Scientist: The target is a DUF2845 domain-containing protein from Roseateles: MPPLFRSPMHARKPCLAALAFSALLLTPSAWAFRCNSFVIDAGMAKPEVLRKCGTPSLQEQRLDRRVIRLRVPAAPNSGLPPGSTVELERERQVLIEEWVYNFGPQQFMQQLVFEDGRLVSVKDLGYGS

The starting nanobody, numbered sequentially rather than by an antibody scheme, is: EVQLVESGGGVVQPGGSLRLSCAASGFTISNGDLYWYRQAAGIERELIASITALGNTVYVDSVKGRFTISRDNSENTMYLQMNSLRAEDTGLYYCASLVLVPGGGGTAEEYWGQGTLVTVSS

Predicted complex (target, then binder):
Amino acid sequence: MPPLFRSPMHARKPCLAALAFSALLLTPSAWAFRCNSFVIDAGMAKPEVLRKCGTPSLQEQRLDRRVIRLRVPAAPNSGLPPGSTVELERERQVLIEEWVYNFGPQQFMQQLVFEDGRLVSVKDLGYGS
Amino acid sequence: EVQLVESGGGVVQPGGSLRLSCAASGFTISNGDLYWYRQAAGIERELIASITALGNTVYVDSVKGRFTISRDNSENTMYLQMNSLRAEDTGLYYCASLVLVPGGGGTAEEYWGQGTLVTVSS
Repeated sequence: MPPLFRSPMHARKPCLAALAFSALLLTPSAWAFRCNSFVIDAGMAKPEVLRKCGTPSLQEQRLDRRVIRLRVPAAPNSGLPPGSTVELERERQVLIEEWVYNFGPQQFMQQLVFEDGRLVSVKDLGYGS
Repeated sequence: EVQLVESGGGVVQPGGSLRLSCAASGFTISNGDLYWYRQAAGIERELIASITALGNTVYVDSVKGRFTISRDNSENTMYLQMNSLRAEDTGLYYCASLVLVPGGGGTAEEYWGQGTLVTVSS
């Protein structure tokens, strides 16, 4: 079960079995965003998307705080044996970048979201201009 | 032939200021996203500031309010104004860019400079 995201249908459970039987039907069409005949999928690096799709119509960025775990040498006066390591939790700011593509009034605009330069989301928006 | 070249690093006392420059040659930055990274000894390279082609900026908390990123498209140069410098700002500062290079095929390239050293010591 994917994490809690604002997934609308999984919390109630009655339709989830039907979705499981339809997994084959969801794969290619649910993920297919194309630029210049190239399929654009999650995990793609930002330079590759730029090469395939060109310059977006809108660019925004923000930082998001994340906790990461690091293994570092223990302090010399920590009371631990020499050569020991400890696990630290550190806050790191992750760059979130949003690109919007506008293909004109006869196609949906596309919102692409990158985390640290990797595509994590592609979403249809309304018709462009 | 395509290069980013940082300059303006040096030694400065705590509380001092430096202005870093990142000059691009062989391509035009005007449609590119531009970034400043910092690498302190023993630490991986970290983003500190970014400016999009449209002028949208972000800063990590450790520099917000003290550093200002800017771009001058007519000089094909990005800047980082660093004020109120602290010892923890010591490190190698890199500029980077992501641009779409014109000319047949729409090549997009990620470029990095060699870095300029900033030392903040009393």

Colleague: All structures and binding outcomes here are computational estimates, and none has been measured.

Scientist: The first trial changes the binder's Ser50 to Asp, in CDR2. What happens?

Colleague: It is computed to be strongly unfavorable. Ser50 hydrogen-bonds to Gln61, on a target strand, through both backbone and side chain. With Asp, the binder has no reliable predicted placement, suggesting that a larger, charged group fits poorly here. The starting design remains the incumbent.

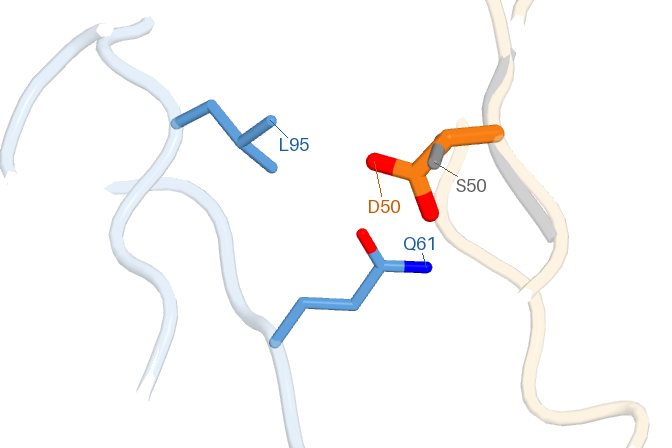
Ser50 to Asp is overlaid on the earlier pose, with the old side chain gray, the new one orange, and target Gln61 and Leu95 blue. The close-ups each come from a single predicted structure, whose polar contacts are dashed; the text goes by what most predictions agree on, which may be fewer bonds.

Scientist: What about Thr57 to Ser, in the same loop?

Colleague: That comes out neutral and is not kept. Either residue only grazes target Gln61, so threonine's extra methyl group probably contributes little.

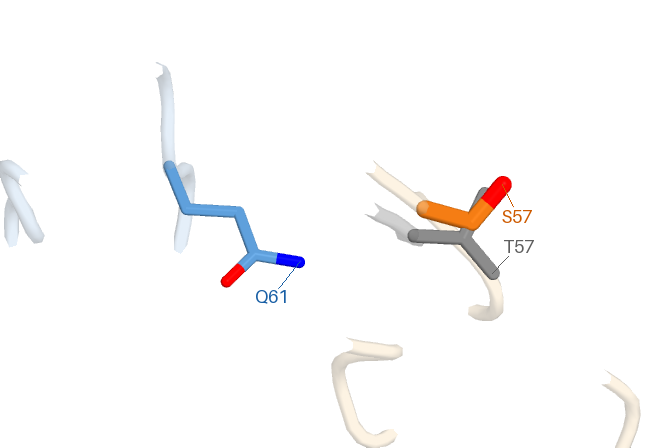
Thr57 to Ser is shown beside target Gln61.

Scientist: In CDR3, how do Leu100 to Phe and Thr107 to Arg fare together?

Colleague: The pair is computed to be unfavorable, so the incumbent stands. Leu100 rests against target Leu50 and Gly54, while Thr107 just brushes target Arg51. The variant's placement is uncertain. The ring might crowd that patch, or the arginines might repel each other, but neither change is tested alone.

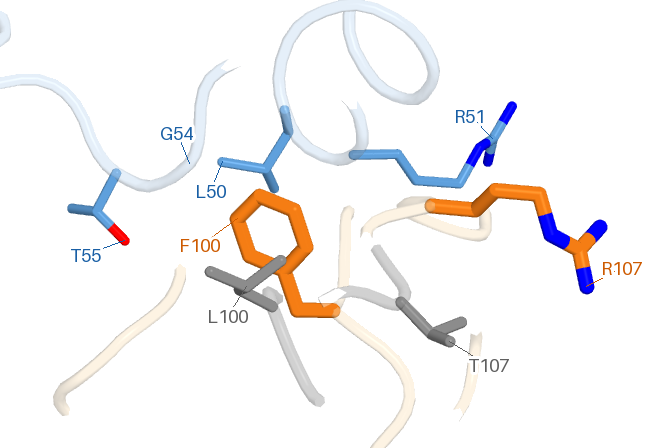
Leu100 to Phe and Thr107 to Arg are overlaid on the earlier pose near target Leu50, Arg51 and Gly54.

Scientist: And Val99 to Gly with Pro102 to Ala, also in CDR3?

Colleague: Together they are computed to be neutral, and neither carries forward. Position 99 skims target Leu50 before and after, and position 102 has no consistent partner. The binder's Leu100 loses its contact with target Gly54, apparently at little cost.

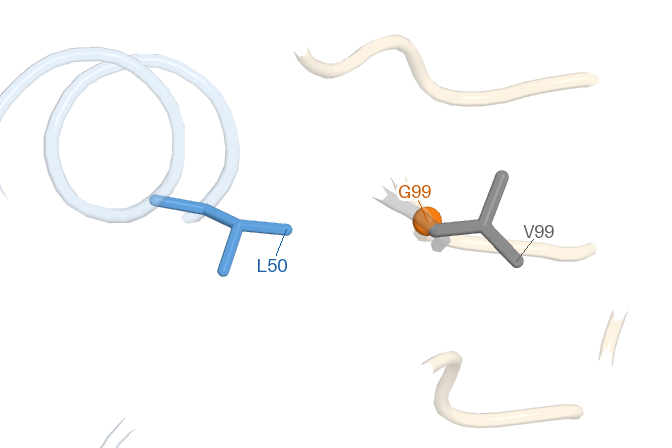
Val99 to Gly appears next to target Leu50.

Scientist: What does Asp33 to Lys do in CDR1?

Colleague: This change is computed to be unfavorable and is dropped. Asp33 hydrogen-bonds to target Gln59 but lies near another negative charge, target Glu97. Lysine might seem a natural partner for that acid, yet no dependable pose emerges. Perhaps its long chain cannot reproduce the short residue's hydrogen bond.

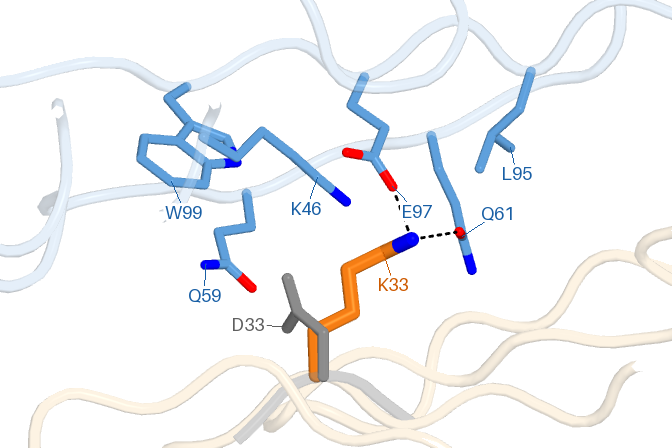
Asp33 to Lys is shown among target Lys46, Gln59, Glu97 and Trp99.

Scientist: Back in CDR3, what comes of Gly106 to Tyr with Ala108 to Gly?

Colleague: The computed effect is neutral, leaving the incumbent in place. Gly106 grazes target Arg51, whereas Tyr106 finds no lasting contact. Gly108 keeps the backbone hydrogen bond to Arg51 but loses alanine's packing against target Leu50 and Arg51. The binder's Thr107 now leans on Arg51, which may compensate. Farther away, binder Ser50 loses its backbone bond to target Gln61, and binder Val58 its contact with target Arg62.

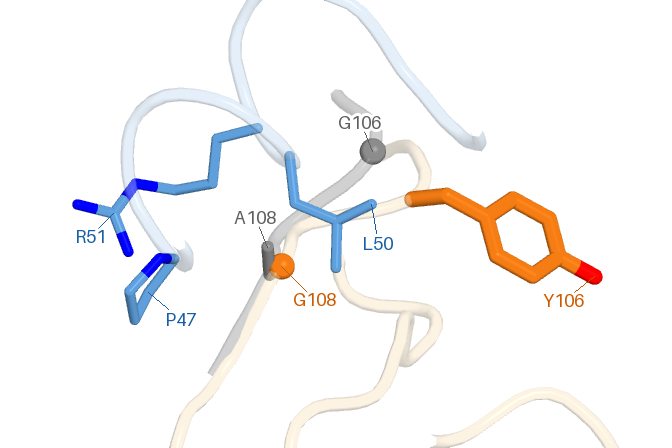
Gly106 to Tyr and Ala108 to Gly appear near target Pro47, Leu50 and Arg51, with the old binder overlaid on the new pose.

Scientist: How does Asp33 to Asn turn out?

Colleague: It is computed to be favorable, and this variant becomes the incumbent. Asn33 keeps the hydrogen bond to target Gln59 and also packs against it. The likely benefit is that an amide removes the repulsion from target Glu97 while preserving aspartate's size and reach, which lysine does not.

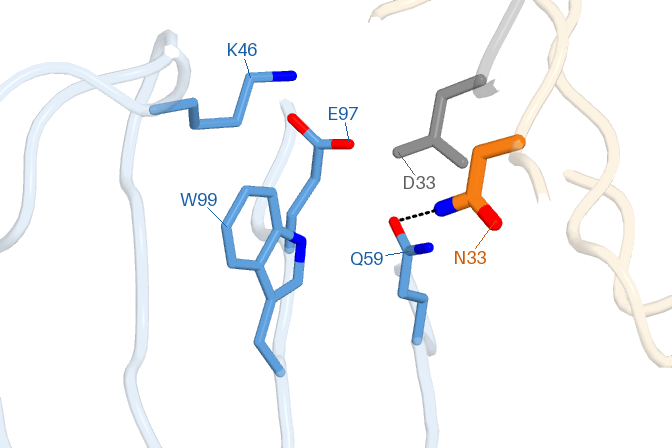
Asp33 to Asn is drawn with target Lys46, Gln59, Glu97 and Trp99.

Scientist: What about Thr52 to Lys with Val58 to Trp, both in CDR2?

Colleague: That combination is computed to be strongly unfavorable and is discarded. In the incumbent, Thr52 lies against target Glu60 and Gln61, and Val58 against target Gln61, Arg62 and Leu63. The variant cannot be placed with confidence. Added bulk could push the loop off this strand, though this trial cannot say which change is responsible.

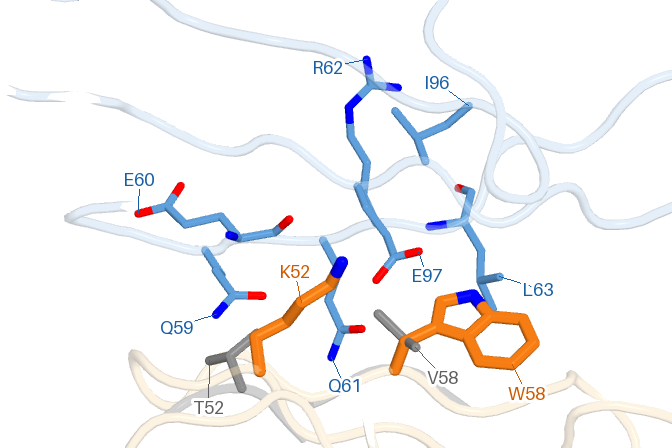
Thr52 to Lys and Val58 to Trp are overlaid on the earlier pose along target Gln59 through Leu63.

Scientist: And Leu54 to Asn, in that same loop?

Colleague: The change is computed to be favorable and joins Asn33 in the incumbent. Leu54 only brushes target Leu58, and Asn54 lightly touches target Leu58, Gln59 and Glu60. An amide may suit those polar neighbors better, but such faint contacts do not really explain the gain.

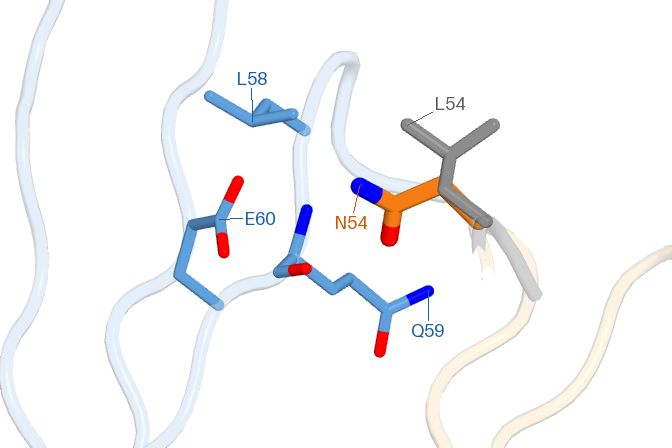
Leu54 to Asn appears beside target Leu58, Gln59 and Glu60, with the old binder overlaid on the new pose.

Scientist: What does Val58 to Trp do by itself?

Colleague: Alone, it is computed to be strongly unfavorable, so valine stays. Val58 sits against target Gln61, Arg62 and Leu63, while the tryptophan variant has no convincing pose. The indole is probably too large for that spot. This could account for the earlier paired result, leaving the effect of Lys52 unknown.

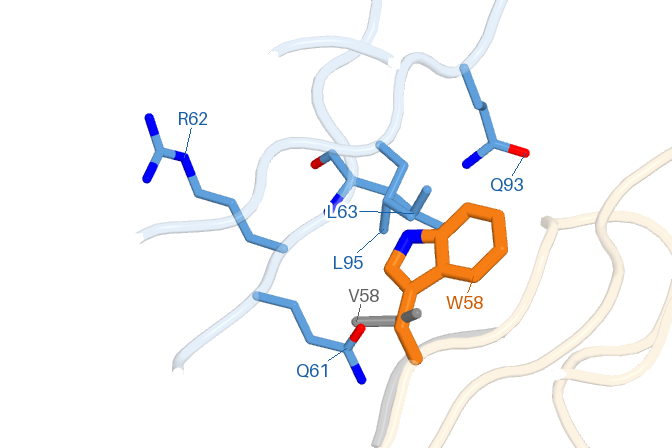
Val58 to Trp is overlaid on the earlier pose near target Gln61, Arg62 and Leu63.

Scientist: Nearby in CDR2, how does Asn56 to Asp fare?

Colleague: It is computed to be unfavorable and is not adopted. Asn56 bonds to target Gln61 through its own backbone, and its side chain bonds to the backbone of Gln61. Asp keeps only the former. A plausible reason is that the amide donates a hydrogen bond, which a carboxylate cannot do.

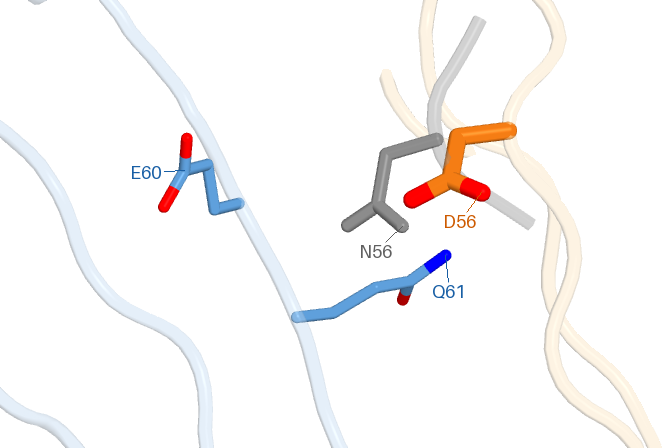
Asn56 to Asp is shown with target Glu60 and Gln61.

Scientist: What about Thr107 to Gln, in CDR3?

Colleague: The prediction is essentially unchanged, and so the incumbent keeps threonine. Both side chains make only glancing contact with target Arg51, so the extra reach seems to add nothing.

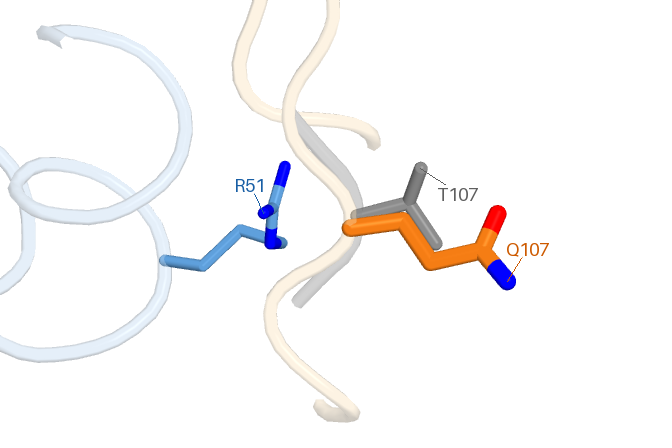
Thr107 to Gln is drawn beside target Arg51.

Scientist: And Leu98 to Phe, earlier in CDR3?

Colleague: That one is computed to be unfavorable, and leucine is retained. Leu98 nestles against Lys46, Pro47 and Leu50 on the target's helix and Trp99 on a target strand. Phe keeps only Lys46 and Pro47. Both side chains are hydrophobic, so the branched shape probably fits better than a flat ring.

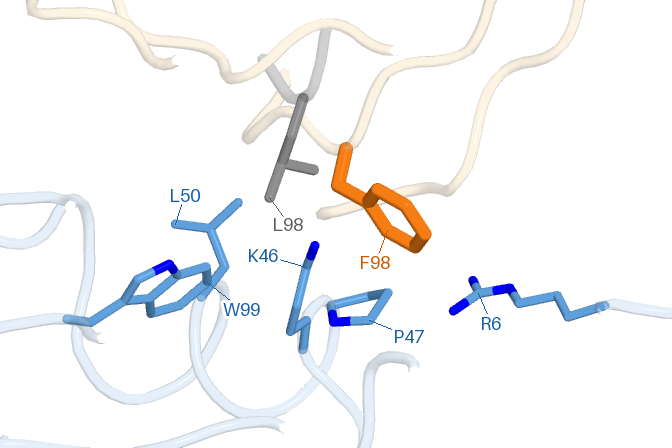
Leu98 to Phe is shown among target Lys46, Pro47, Leu50 and Trp99.

Scientist: What happens with Tyr35 to Glu in CDR1, combined with Val58 to Trp?

Colleague: Together they are computed to be strongly unfavorable, and neither is kept. Tyr35 hydrogen-bonds to target Lys46 and Glu97 and lies against target Leu95 and Glu97, while Val58 covers target Gln61 through Leu63. No trustworthy pose results. Glu35 might repel Glu97, but Trp58 already carries a large penalty alone, so the glutamate's share is unknown.

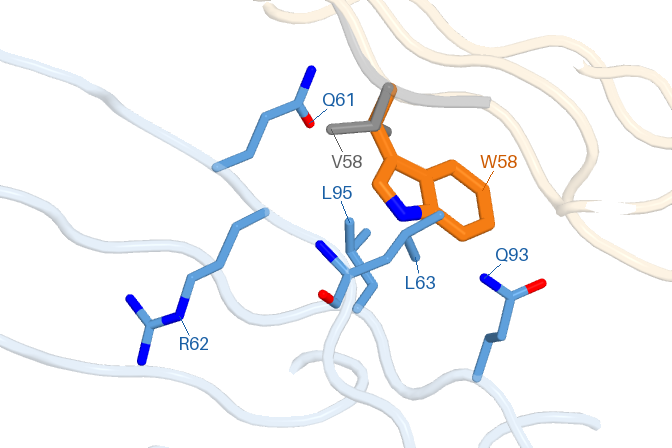
Val58 to Trp is overlaid on the earlier pose beside target Gln61, Leu63 and Leu95.

Scientist: How about Thr52 to Ile in CDR2, with Val101 to Ile in CDR3?

Colleague: This pair is computed to be favorable, and both enter the incumbent. Thr52 contacts only target Gln61 in the preceding design, whereas Ile52 spans target Gln59, Glu60 and Gln61. The binder's Asn56 also gains a hydrogen bond to Glu60. Position 101 has no stable target contact either way. Broader packing along the strand may explain the gain, but neither change is isolated.

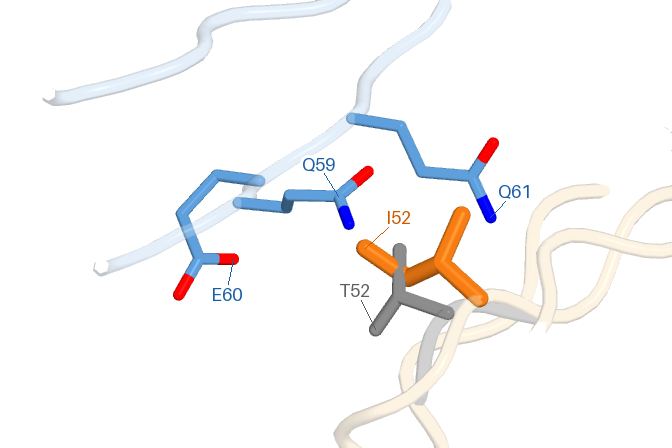
Thr52 to Ile is shown against target Gln59, Glu60 and Gln61.

Scientist: Which design is best overall?

Colleague: The one combining Asp33 to Asn, Thr52 to Ile, Leu54 to Asn and Val101 to Ile: EVQLVESGGGVVQPGGSLRLSCAASGFTISNGNLYWYRQAAGIERELIASIIANGNTVYVDSVKGRFTISRDNSENTMYLQMNSLRAEDTGLYYCASLVLIPGGGGTAEEYWGQGTLVTVSS

It is computed to be far more favorable than the start, with moderate confidence in its interface. In this model, its Asn54 also hydrogen-bonds to target Glu60 and the backbone of target Gln59.

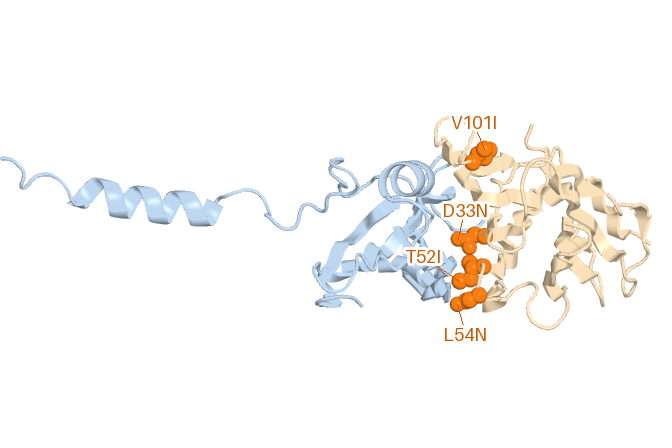
The final complex shows the target in pale blue and the binder in pale orange, with side chains that differ from the start as orange spheres.

Scientist: So what does this target want from a binder?

Colleague: Along the target's Gln59 to Leu63 strand, the predictions favor small, uncharged hydrogen-bonding residues at binder positions 33, 50, 54 and 56. Compact, branched side chains supply the packing: Val58, and Ile52 as tested alongside Ile101. Against the target's helix, they favor leucine at 98, with binder Leu100 and Ala108 packing nearby.

Binder Tyr35 links target Lys46 and Glu97. In the framework, Leu47 meets target Leu95, and Asp61 forms a salt bridge with target Arg65 and bonds to target Gln93. None of these binder residues is tested alone.

The predictions disfavor charge at 33, aspartate at 50 or 56, tryptophan at 58 and phenylalanine at 98. Overall, they favor neutral polar groups and close-fitting aliphatic side chains over added charge or aromatic bulk.